The starting design is a 112-residue nanobody modelled against ParE, a plasmid stabilization system protein from Parapedobacter. It sits with CDR2 lying across a target strand, its framework against a neighbouring loop, and CDR1 and CDR3 near the target's C-terminal tail. All the structures and binding changes here come from a computational model, and none has been measured.

Target: MSLEIHYTPKAKKSLQFLHAFITEKFGKRPADKFIREAEKTILLLKEQPYLFKKSELGEHIRLGLISRYTSFLYEVTNTRIILHFFWDNRQEPFYD

Starting nanobody: EVQLVESGGGLVQAGGSLRLSCVASGIRFTPYHMAWYRQPPGNERDWVATIIQQNTLEADSVKGRFTVSRDNAKNTLYLQMNSLEPEDTATYYCWDIKRKIWGQGTLVTVSS

Modelled complex:
């Protein structure tokens, strides 16, 4: 039986923020493409909940990727996949 | 180049509160991707909380009691610890996720 996908409030807000951010910076078409890629990846997680490896960012927390530009944290329980939040992984810290 | 220094630990009675600080120094940067860990006496380091940009995630054992925050202007990460319990006794470390740099640790002792 497939696990149920559960978006936390932070996951929903962070996706909305990323869509708005990409729209402002690169236009609506890349932002919509990002959403489609996110949906495709999340559908793949229903088939392969352990596709992405565990992370050092929390007990039972896995680090997933939407393409190579967006990361997200999720966890797998007996009944659901809980999506915690998404962020743009191209934002490097300033070193200067 | 980047150094992490924790502070704010000490002895506190159960039910009390402490606020830990972790100062990131070196060249101008903001600690966007950070975590707090703790090492109870005689045990391994356990994850406590993570902050990535504006989002946080806390371990179930501290959820609702501990809050992670950041002051970007001061390059400082905070851990507000409320309703402390004796099992929270540990050395607390900040961790820079991308650079894989640990702080020196600050000891928190919670007495009953």
């Amino acid at each position: 039986m497939s696990l149920e996908i559960h978006y936390t409030p932070k996951a929903k807000k962070s996706l909305q923020f990323l869509h708005a951010f990409i729209t402002e910076k690169f236009g609506k078409r890349p932002a919509d493409k990002f959403i489609r890629e996110a949906e495709k990846t999340i559908l793949l997680l229903k088939e392969q909940p352990y596709l992405f490896k565990k992370s050092e960012l929390g007990e039972h927390i896995r680090l997933g990727l939407i393409s190579r530009y967006t990361s997200f944290l999720y966890e797998v329980t007996n009944t659901r996949i809980i999506l915690h939040f998404f962020w743009d992984n191209r934002q490097e810290p300033f070193y200067d | 180049e980047v150094q992490l220094v924790e502070s704010g630990g000490g002895l506190v009675q159960a039910g009390g509160s402490l606020r830990l600080s972790c100062v990131a120094s070196g060249i101008r940067f903001t600690p966007y991707h950070m975590a707090w860990y703790r090492q109870p006496p005689g045990n391994e380091r356990d994850w406590v909380a993570t902050i990535i940009q504006q989002n946080t995630l806390e371990a179930d054992s501290v959820k609702g009691r501990f809050t992670v925050s950041r002051d970007n202007a001061k390059n400082t990460l905070y851990l507000q610890m409320n309703s402390l319990e004796p099992e929270d006794t540990a050395t607390y470390y900040c961790w820079d996720i991308k650079r894989k740099i640990w702080g020196q640790g600050t000891l928190v002792t919670v007495s009953s």

Numbering runs sequentially along each chain, with no antibody scheme. Binder Leu57, Asn55, Ile52 and Gln53 cover the strand from target His84 to Asp88, while binder Thr56 hydrogen-bonds to target Lys10 on a helix. Binder Tyr37, Trp47, Thr50 and Ile97 gather around the loop from target Glu56 to Gly58. Mutations are always in the binder, and each variant is built on and compared with the working design, initially this starting sequence.

The first variant combines Phe29 to Ile, Leu57 to Arg and Arg99 to Lys. Of these, only binder Leu57 has steady contacts, resting against target Ile61 and His84. The variant underperforms badly in silico, and the model cannot place it reliably. A charge in a hydrophobic contact is the likeliest problem, though the mutations are not separated.

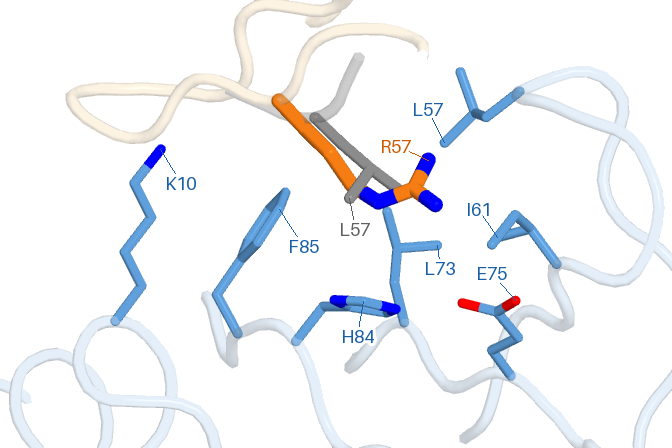
Leu57 to Arg near target Ile61, His84 and Phe85, with the old side chain gray, the new one orange and target residues blue. Only one of the repeated predictions is pictured each time, with dashes for its possible hydrogen bonds; a bond that most other predictions lack is treated as absent in the text.

Next come Arg28 to His, Gln54 to Met and Asn55 to Ile. Arg28 grazes the target's tail, Gln54 brushes target Phe17, and Asn55 lies against target Phe85. In silico this underperforms by a wide margin, with no dependable binding mode. Asn55 has the firmest contact of the three, so its replacement is a reasonable suspect.

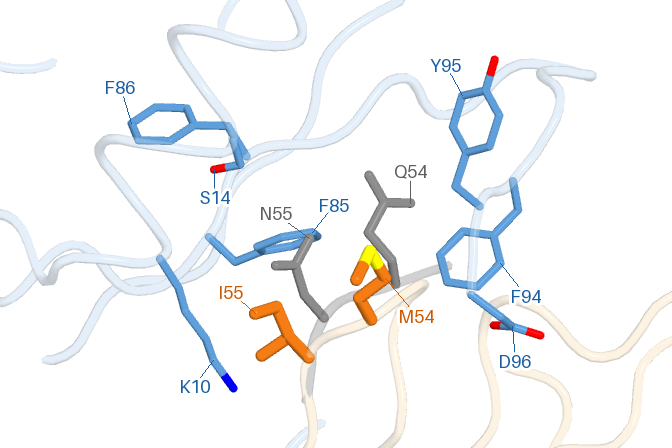
Asn55 to Ile and Gln54 to Met, with target Lys10, Phe85, Phe86 and Phe94.

Another variant makes Phe29 to Tyr, Thr56 to Arg and Lys98 to Trp. Phe29 has no regular partner, Thr56 hydrogen-bonds to target Lys10, and Lys98 forms a salt bridge with target Glu92. It underperforms heavily in silico and has no trustworthy pose. Putting arginine beside a lysine while removing a charge pair could hurt at both sites.

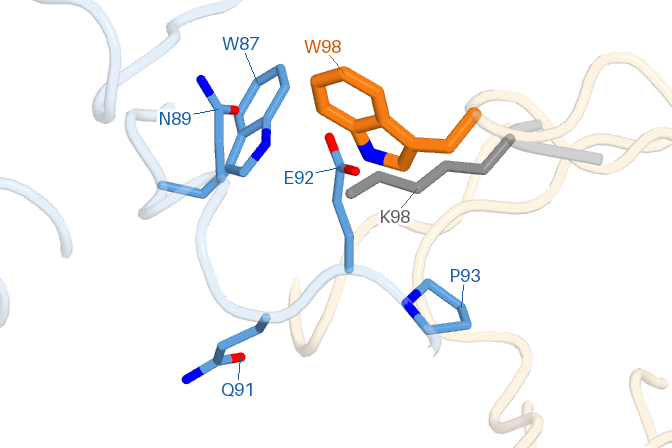
Lys98 to Trp, with target Gln91, Glu92 and Pro93.

Phe29 to Leu then comes with Tyr32 to Gln and Thr50 to Lys. Tyr32 leans on target Pro93, while Thr50 touches target Leu57 and hydrogen-bonds to its backbone. The combination strongly underperforms in silico, and its placement is uncertain. A long, charged lysine may be hard to accommodate where threonine fits closely.

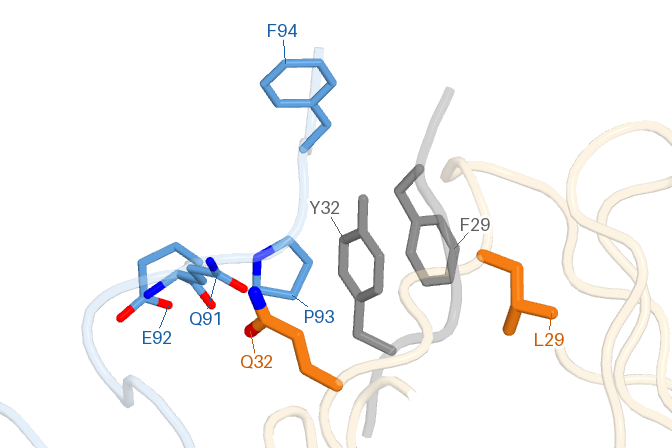
Tyr32 to Gln and Phe29 to Leu, overlaid on the earlier pose near target Glu92 and Pro93.

Thr50 to Asp and Lys98 to Ile alter the contacts with target Leu57 and Glu92, respectively. Together they underperform severely in silico, leaving no reliable complex to inspect. Aspartate brings a charge next to leucine and isoleucine cannot form a salt bridge, so either might be responsible.

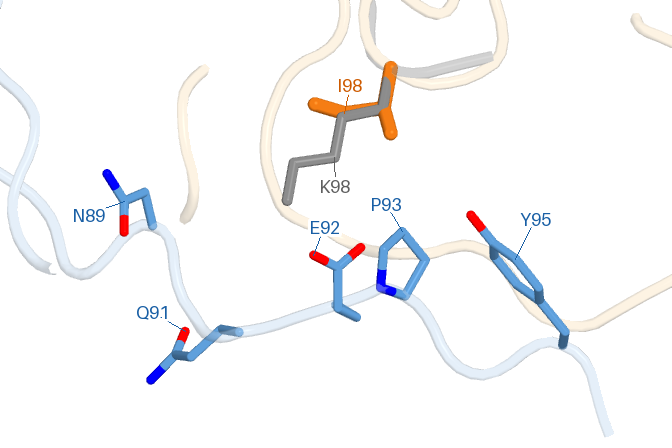
Lys98 to Ile, overlaid on the earlier pose near target Gln91, Glu92 and Pro93.

The next set is Phe29 to Leu, Ile52 to Thr and Gln53 to Tyr. Ile52 rests on target Phe85 and Trp87, and Gln53 lies on Trp87 while hydrogen-bonding to the backbone of target Asp88. This variant underperforms sharply in silico, without a convincing pose. Threonine offers those rings less hydrophobic surface than isoleucine, which may be part of the cost.

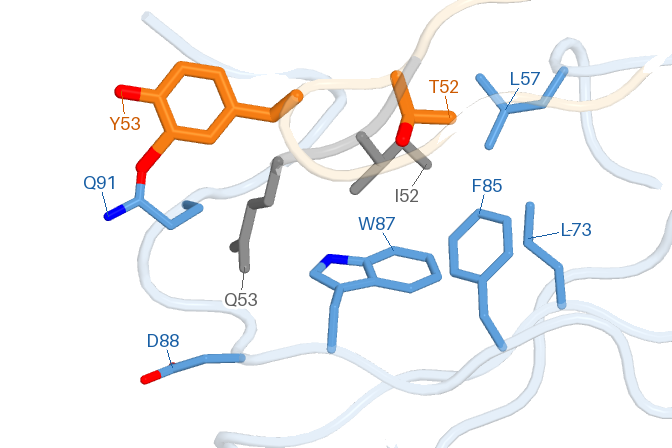
Gln53 to Tyr and Ile52 to Thr, with target Phe85, Trp87 and Asp88.

In CDR1, Thr30 to Arg and His33 to Asn replace residues that only skim target Pro93 and Trp87, respectively. The variant roughly matches the working design in silico and is not kept. Arg30 reaches target Tyr95, while Asn33 holds no lasting contact. A small gain and a small loss may cancel, or neither may matter much.

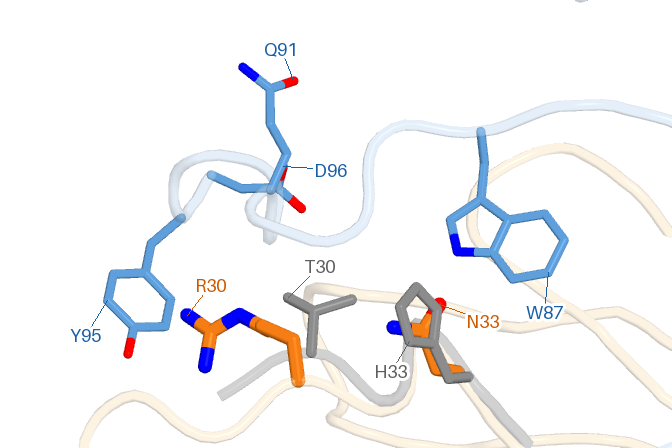
Thr30 to Arg and His33 to Asn, with target Trp87 and Tyr95.

Asn55 to Leu changes the residue against target Phe85, and Arg99 to Trp changes one with no steady partner. The pair underperforms greatly in silico, and the model finds no secure placement. As with isoleucine earlier, a greasier residue at 55 seems not to suit the site despite the nearby ring, although Trp99 could also contribute.

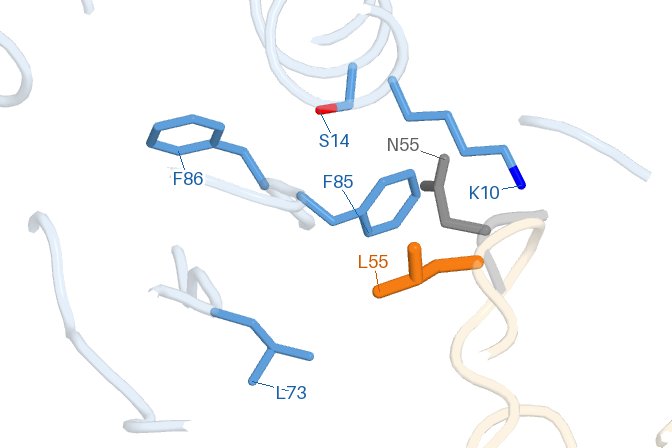
Asn55 to Leu, with target Lys10, Phe85 and Phe86.

His33 to Met, Thr56 to Ile and Leu57 to Phe follow. The old residues respectively brush target Trp87, hydrogen-bond to target Lys10, and sit against target Ile61 and His84. In silico the variant underperforms by a long way, with its pose unresolved. Isoleucine lacks threonine's hydroxyl, and phenylalanine may be too bulky for the leucine's place.

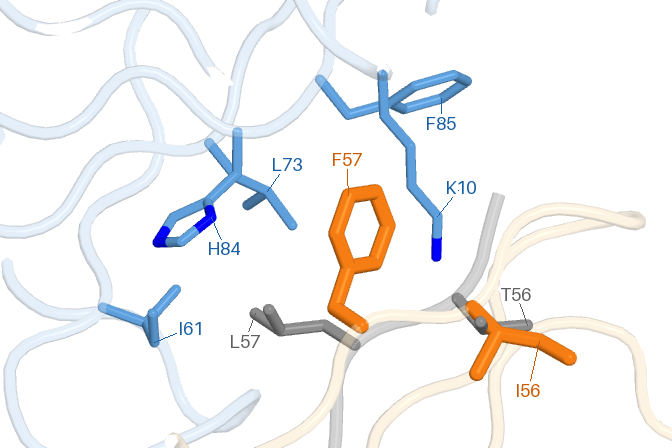
Leu57 to Phe and Thr56 to Ile, with target Lys10, Ile61 and His84.

Thr50 to Asp, Asn55 to Ser and Lys98 to Asp change the partners of target Leu57, Phe85 and Glu92. The result underperforms drastically in silico and cannot be placed with confidence. Asp98 would face a like charge at Glu92, but Asp50 has already appeared in a variant that fared as poorly, so the blame stays open.

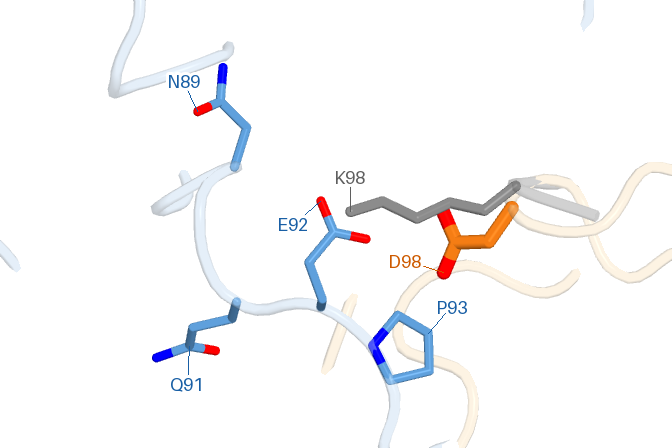
Lys98 to Asp, overlaid on the earlier pose near target Gln91 and Glu92.

Gln53 to Asp and Asn55 to Gln both face the strand, where the originals contact target Trp87, Asp88 and Phe85. This variant also underperforms badly in silico, with no credible pose. Asp53 would put a negative charge near target Asp88. Every variant that replaces Asn55 has lost heavily, suggesting that its size and polarity both matter, though it is never changed alone.

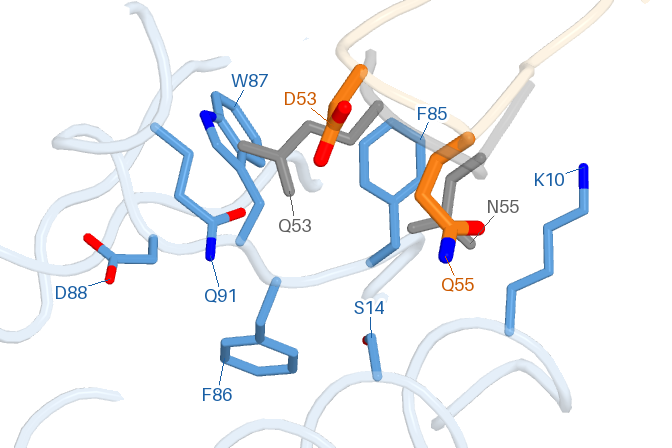
Asn55 to Gln and Gln53 to Asp, with target Phe85, Trp87 and Asp88.

His33 to Phe is paired with Thr50 to Ser. His33 lightly touches target Trp87, and Thr50 both contacts and hydrogen-bonds to target Leu57. The variant underperforms in silico, clearly but less drastically. Phe33 settles against target Trp87 and Glu92, and binder Ile52 now reaches target Leu57. Ser50 keeps the hydrogen bond but loses the packing, so threonine's methyl group may be worth more than the added contacts.

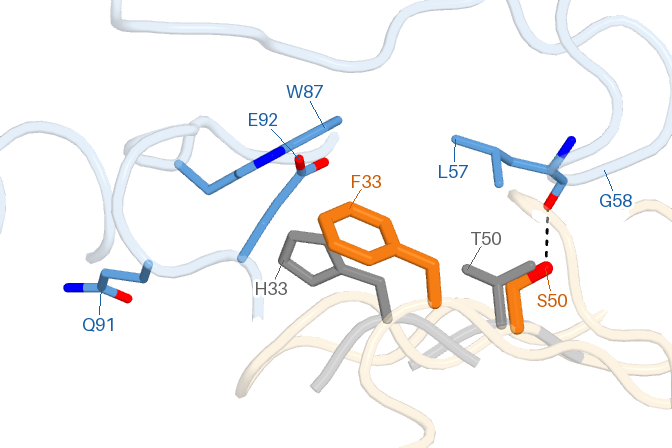
His33 to Phe and Thr50 to Ser, with target Leu57, Trp87 and Glu92.

Next are Ile52 to Pro, Gln54 to Leu and Ile97 to Tyr. Ile52 covers target Phe85 and Trp87, Gln54 grazes target Phe17, and Ile97 meets target Leu57. In silico they underperform heavily, yielding no reliable arrangement. Proline could distort CDR2, and tyrosine could crowd the target's leucine.

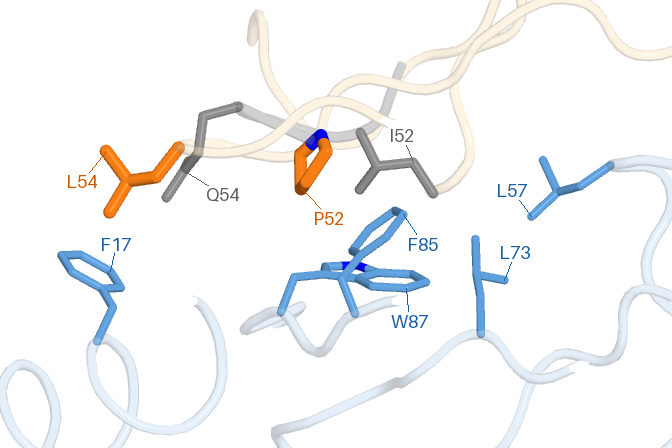
Ile52 to Pro and Gln54 to Leu, with target Phe17, Phe85 and Trp87.

Thr56 to Val and Leu57 to Phe revisit the contacts with target Lys10, Ile61 and His84. The variant underperforms by a large margin in silico, again without a dependable pose. Valine keeps threonine's shape, which might point to the missing hydroxyl, but Phe57 is an equally plausible cause.

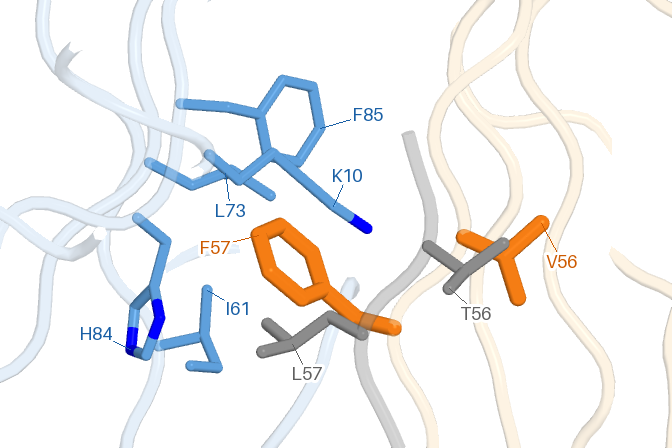
Leu57 to Phe and Thr56 to Val, with target Lys10, Ile61 and His84.

Phe29 to Val and Thr30 to Ile change a residue with no steady contact and one that just brushes target Pro93. This variant outperforms in silico and becomes the working design. Val29 rests on target Tyr95 and binder His33 packs against target Trp87, while Ile30 has no lasting contact and binder Trp47 loses its hydrogen bond to target Leu57. The smaller residue at 29 may let CDR1 settle against the tail, though Ile30 could help indirectly.

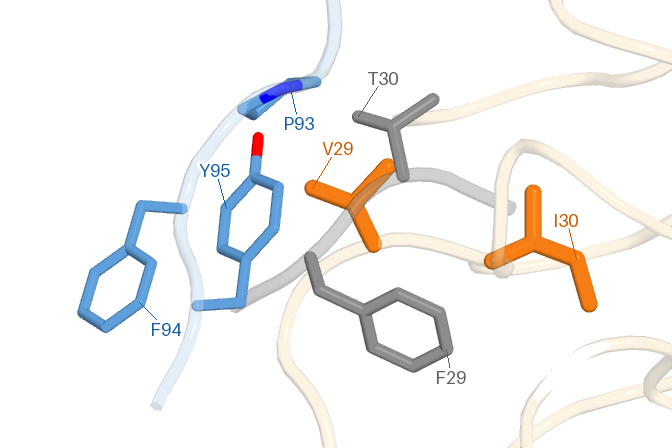
Phe29 to Val and Thr30 to Ile, with target Pro93, Phe94 and Tyr95.

On that background come Arg28 to Gly, Val29 to Ile and Trp95 to Asp. Arg28 has no steady partner here, Val29 contacts target Tyr95, and binder Trp95 skims target Glu56. The variant underperforms severely in silico. The pose shifts, Ile29 only grazes Tyr95, and neither Gly28 nor Asp95 holds a contact. Hydrogen bonds to target Glu56, Asp88 and Glu92 disappear. Swapping a large aromatic for an acid near Glu56 may unsettle the whole face.

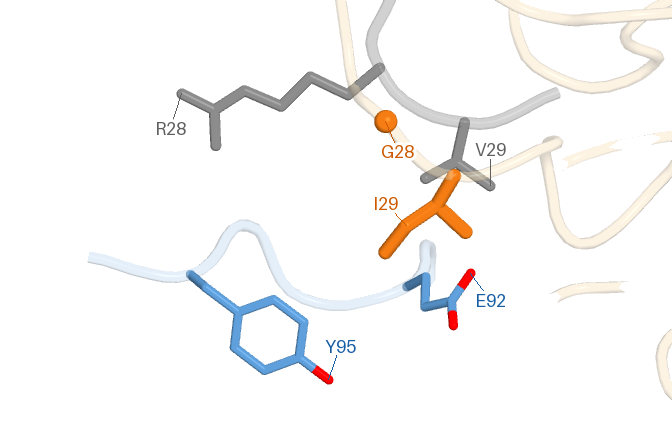
Val29 to Ile and Arg28 to Gly, with target Glu92 and Tyr95.

Tyr32 to Asn, His33 to Tyr and Gln53 to Phe come next. In the working design, Tyr32 lies on target Glu92 and Pro93, and His33 touches target Trp87 and Glu92, hydrogen-bonding to the latter. Gln53 contacts target Trp87, Gln91 and Glu92 and bonds to the Asp88 backbone. The variant outperforms in silico, and all three mutations carry forward.

Tyr33 now both stacks against and hydrogen-bonds to target Trp87, while Phe53 spreads over Trp87, Asn89 and Gln91. Asn32 only brushes Pro93, and binder Glu58 gains a salt bridge with target Lys10. Aromatic cover for Trp87 is a plausible reason, but the earlier Phe33 and Tyr53 variants lost, so the exact ring or its accompanying mutations probably matter.

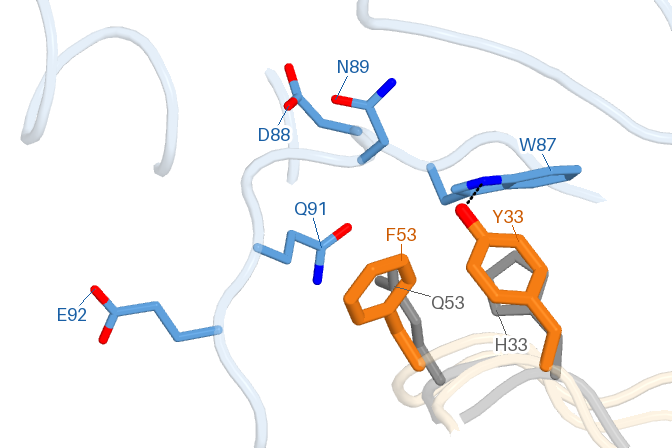
Gln53 to Phe and His33 to Tyr, with target Trp87, Asn89, Gln91 and Glu92.

Phe53 to Leu, Gln54 to Asp and Ile97 to Thr are then made together. Phe53 covers target Trp87, Asn89 and Gln91, Gln54 now hydrogen-bonds to Gln91 and touches target Phe94, and Ile97 meets target Leu57. In silico the variant underperforms markedly, a large loss, and is dropped. Leu53 no longer reaches Asn89, Asp54 has no steady contact, and the Glu58 salt bridge goes, although Thr97 still touches target Leu57. The shorter side chains probably cannot span the loop.

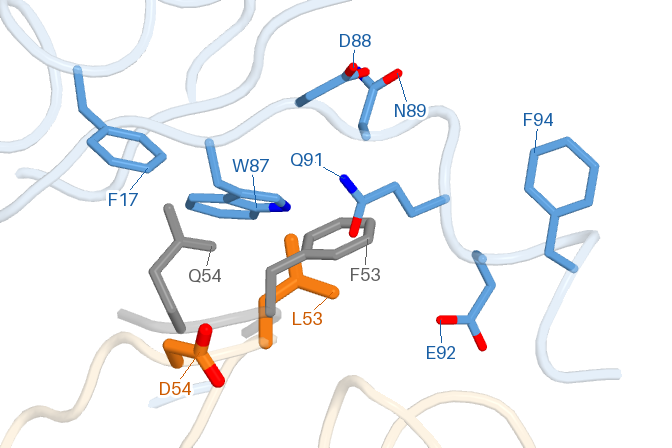
Phe53 to Leu and Gln54 to Asp, with target Trp87, Asn89, Gln91 and Phe94.

The best design overall therefore carries Phe29 to Val, Thr30 to Ile, Tyr32 to Asn, His33 to Tyr and Gln53 to Phe. It far outperforms the start in silico, with moderate confidence in the predicted interface.

Final nanobody: EVQLVESGGGLVQAGGSLRLSCVASGIRVIPNYMAWYRQPPGNERDWVATIIFQNTLEADSVKGRFTVSRDNAKNTLYLQMNSLEPEDTATYYCWDIKRKIWGQGTLVTVSS

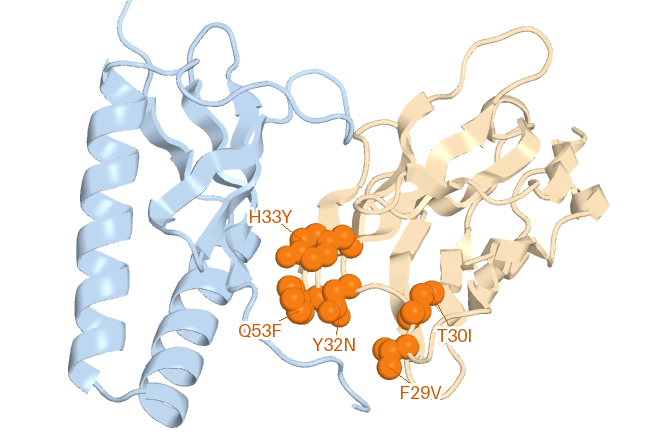
The final complex, with the target pale blue, the binder pale orange and side chains that differ from the start as orange spheres.

For this target, the predictions favor hydrophobic and aromatic cover along the strand: binder Tyr33 and Phe53 around target Trp87, Ile52 across Phe85 and Trp87, and Leu57 against Ile61 and His84. Target Leu57 suits compact neighbours, binder Thr50 and Ile97, with framework Tyr37 and Trp47 hydrogen-bonding to that loop's backbone. Near the tail, a small hydrophobic residue is favored at binder 29, where valine finishes against target Pro93.

The polar partners to keep are binder Gln54 for target Gln91, Asn55 for the target Phe86 backbone, Thr56 and Glu58 for target Lys10, and Lys100 for target Glu56. The predictions argue against charges at binder 50 and 57, acids at 53 and 54, extra bulk at 57, and replacing Ile52, Asn55 or Thr56. Variants replacing Lys98 also fare poorly, although its salt bridge is not among the final contacts. Since every variant changes several residues, these preferences are inferred from combinations.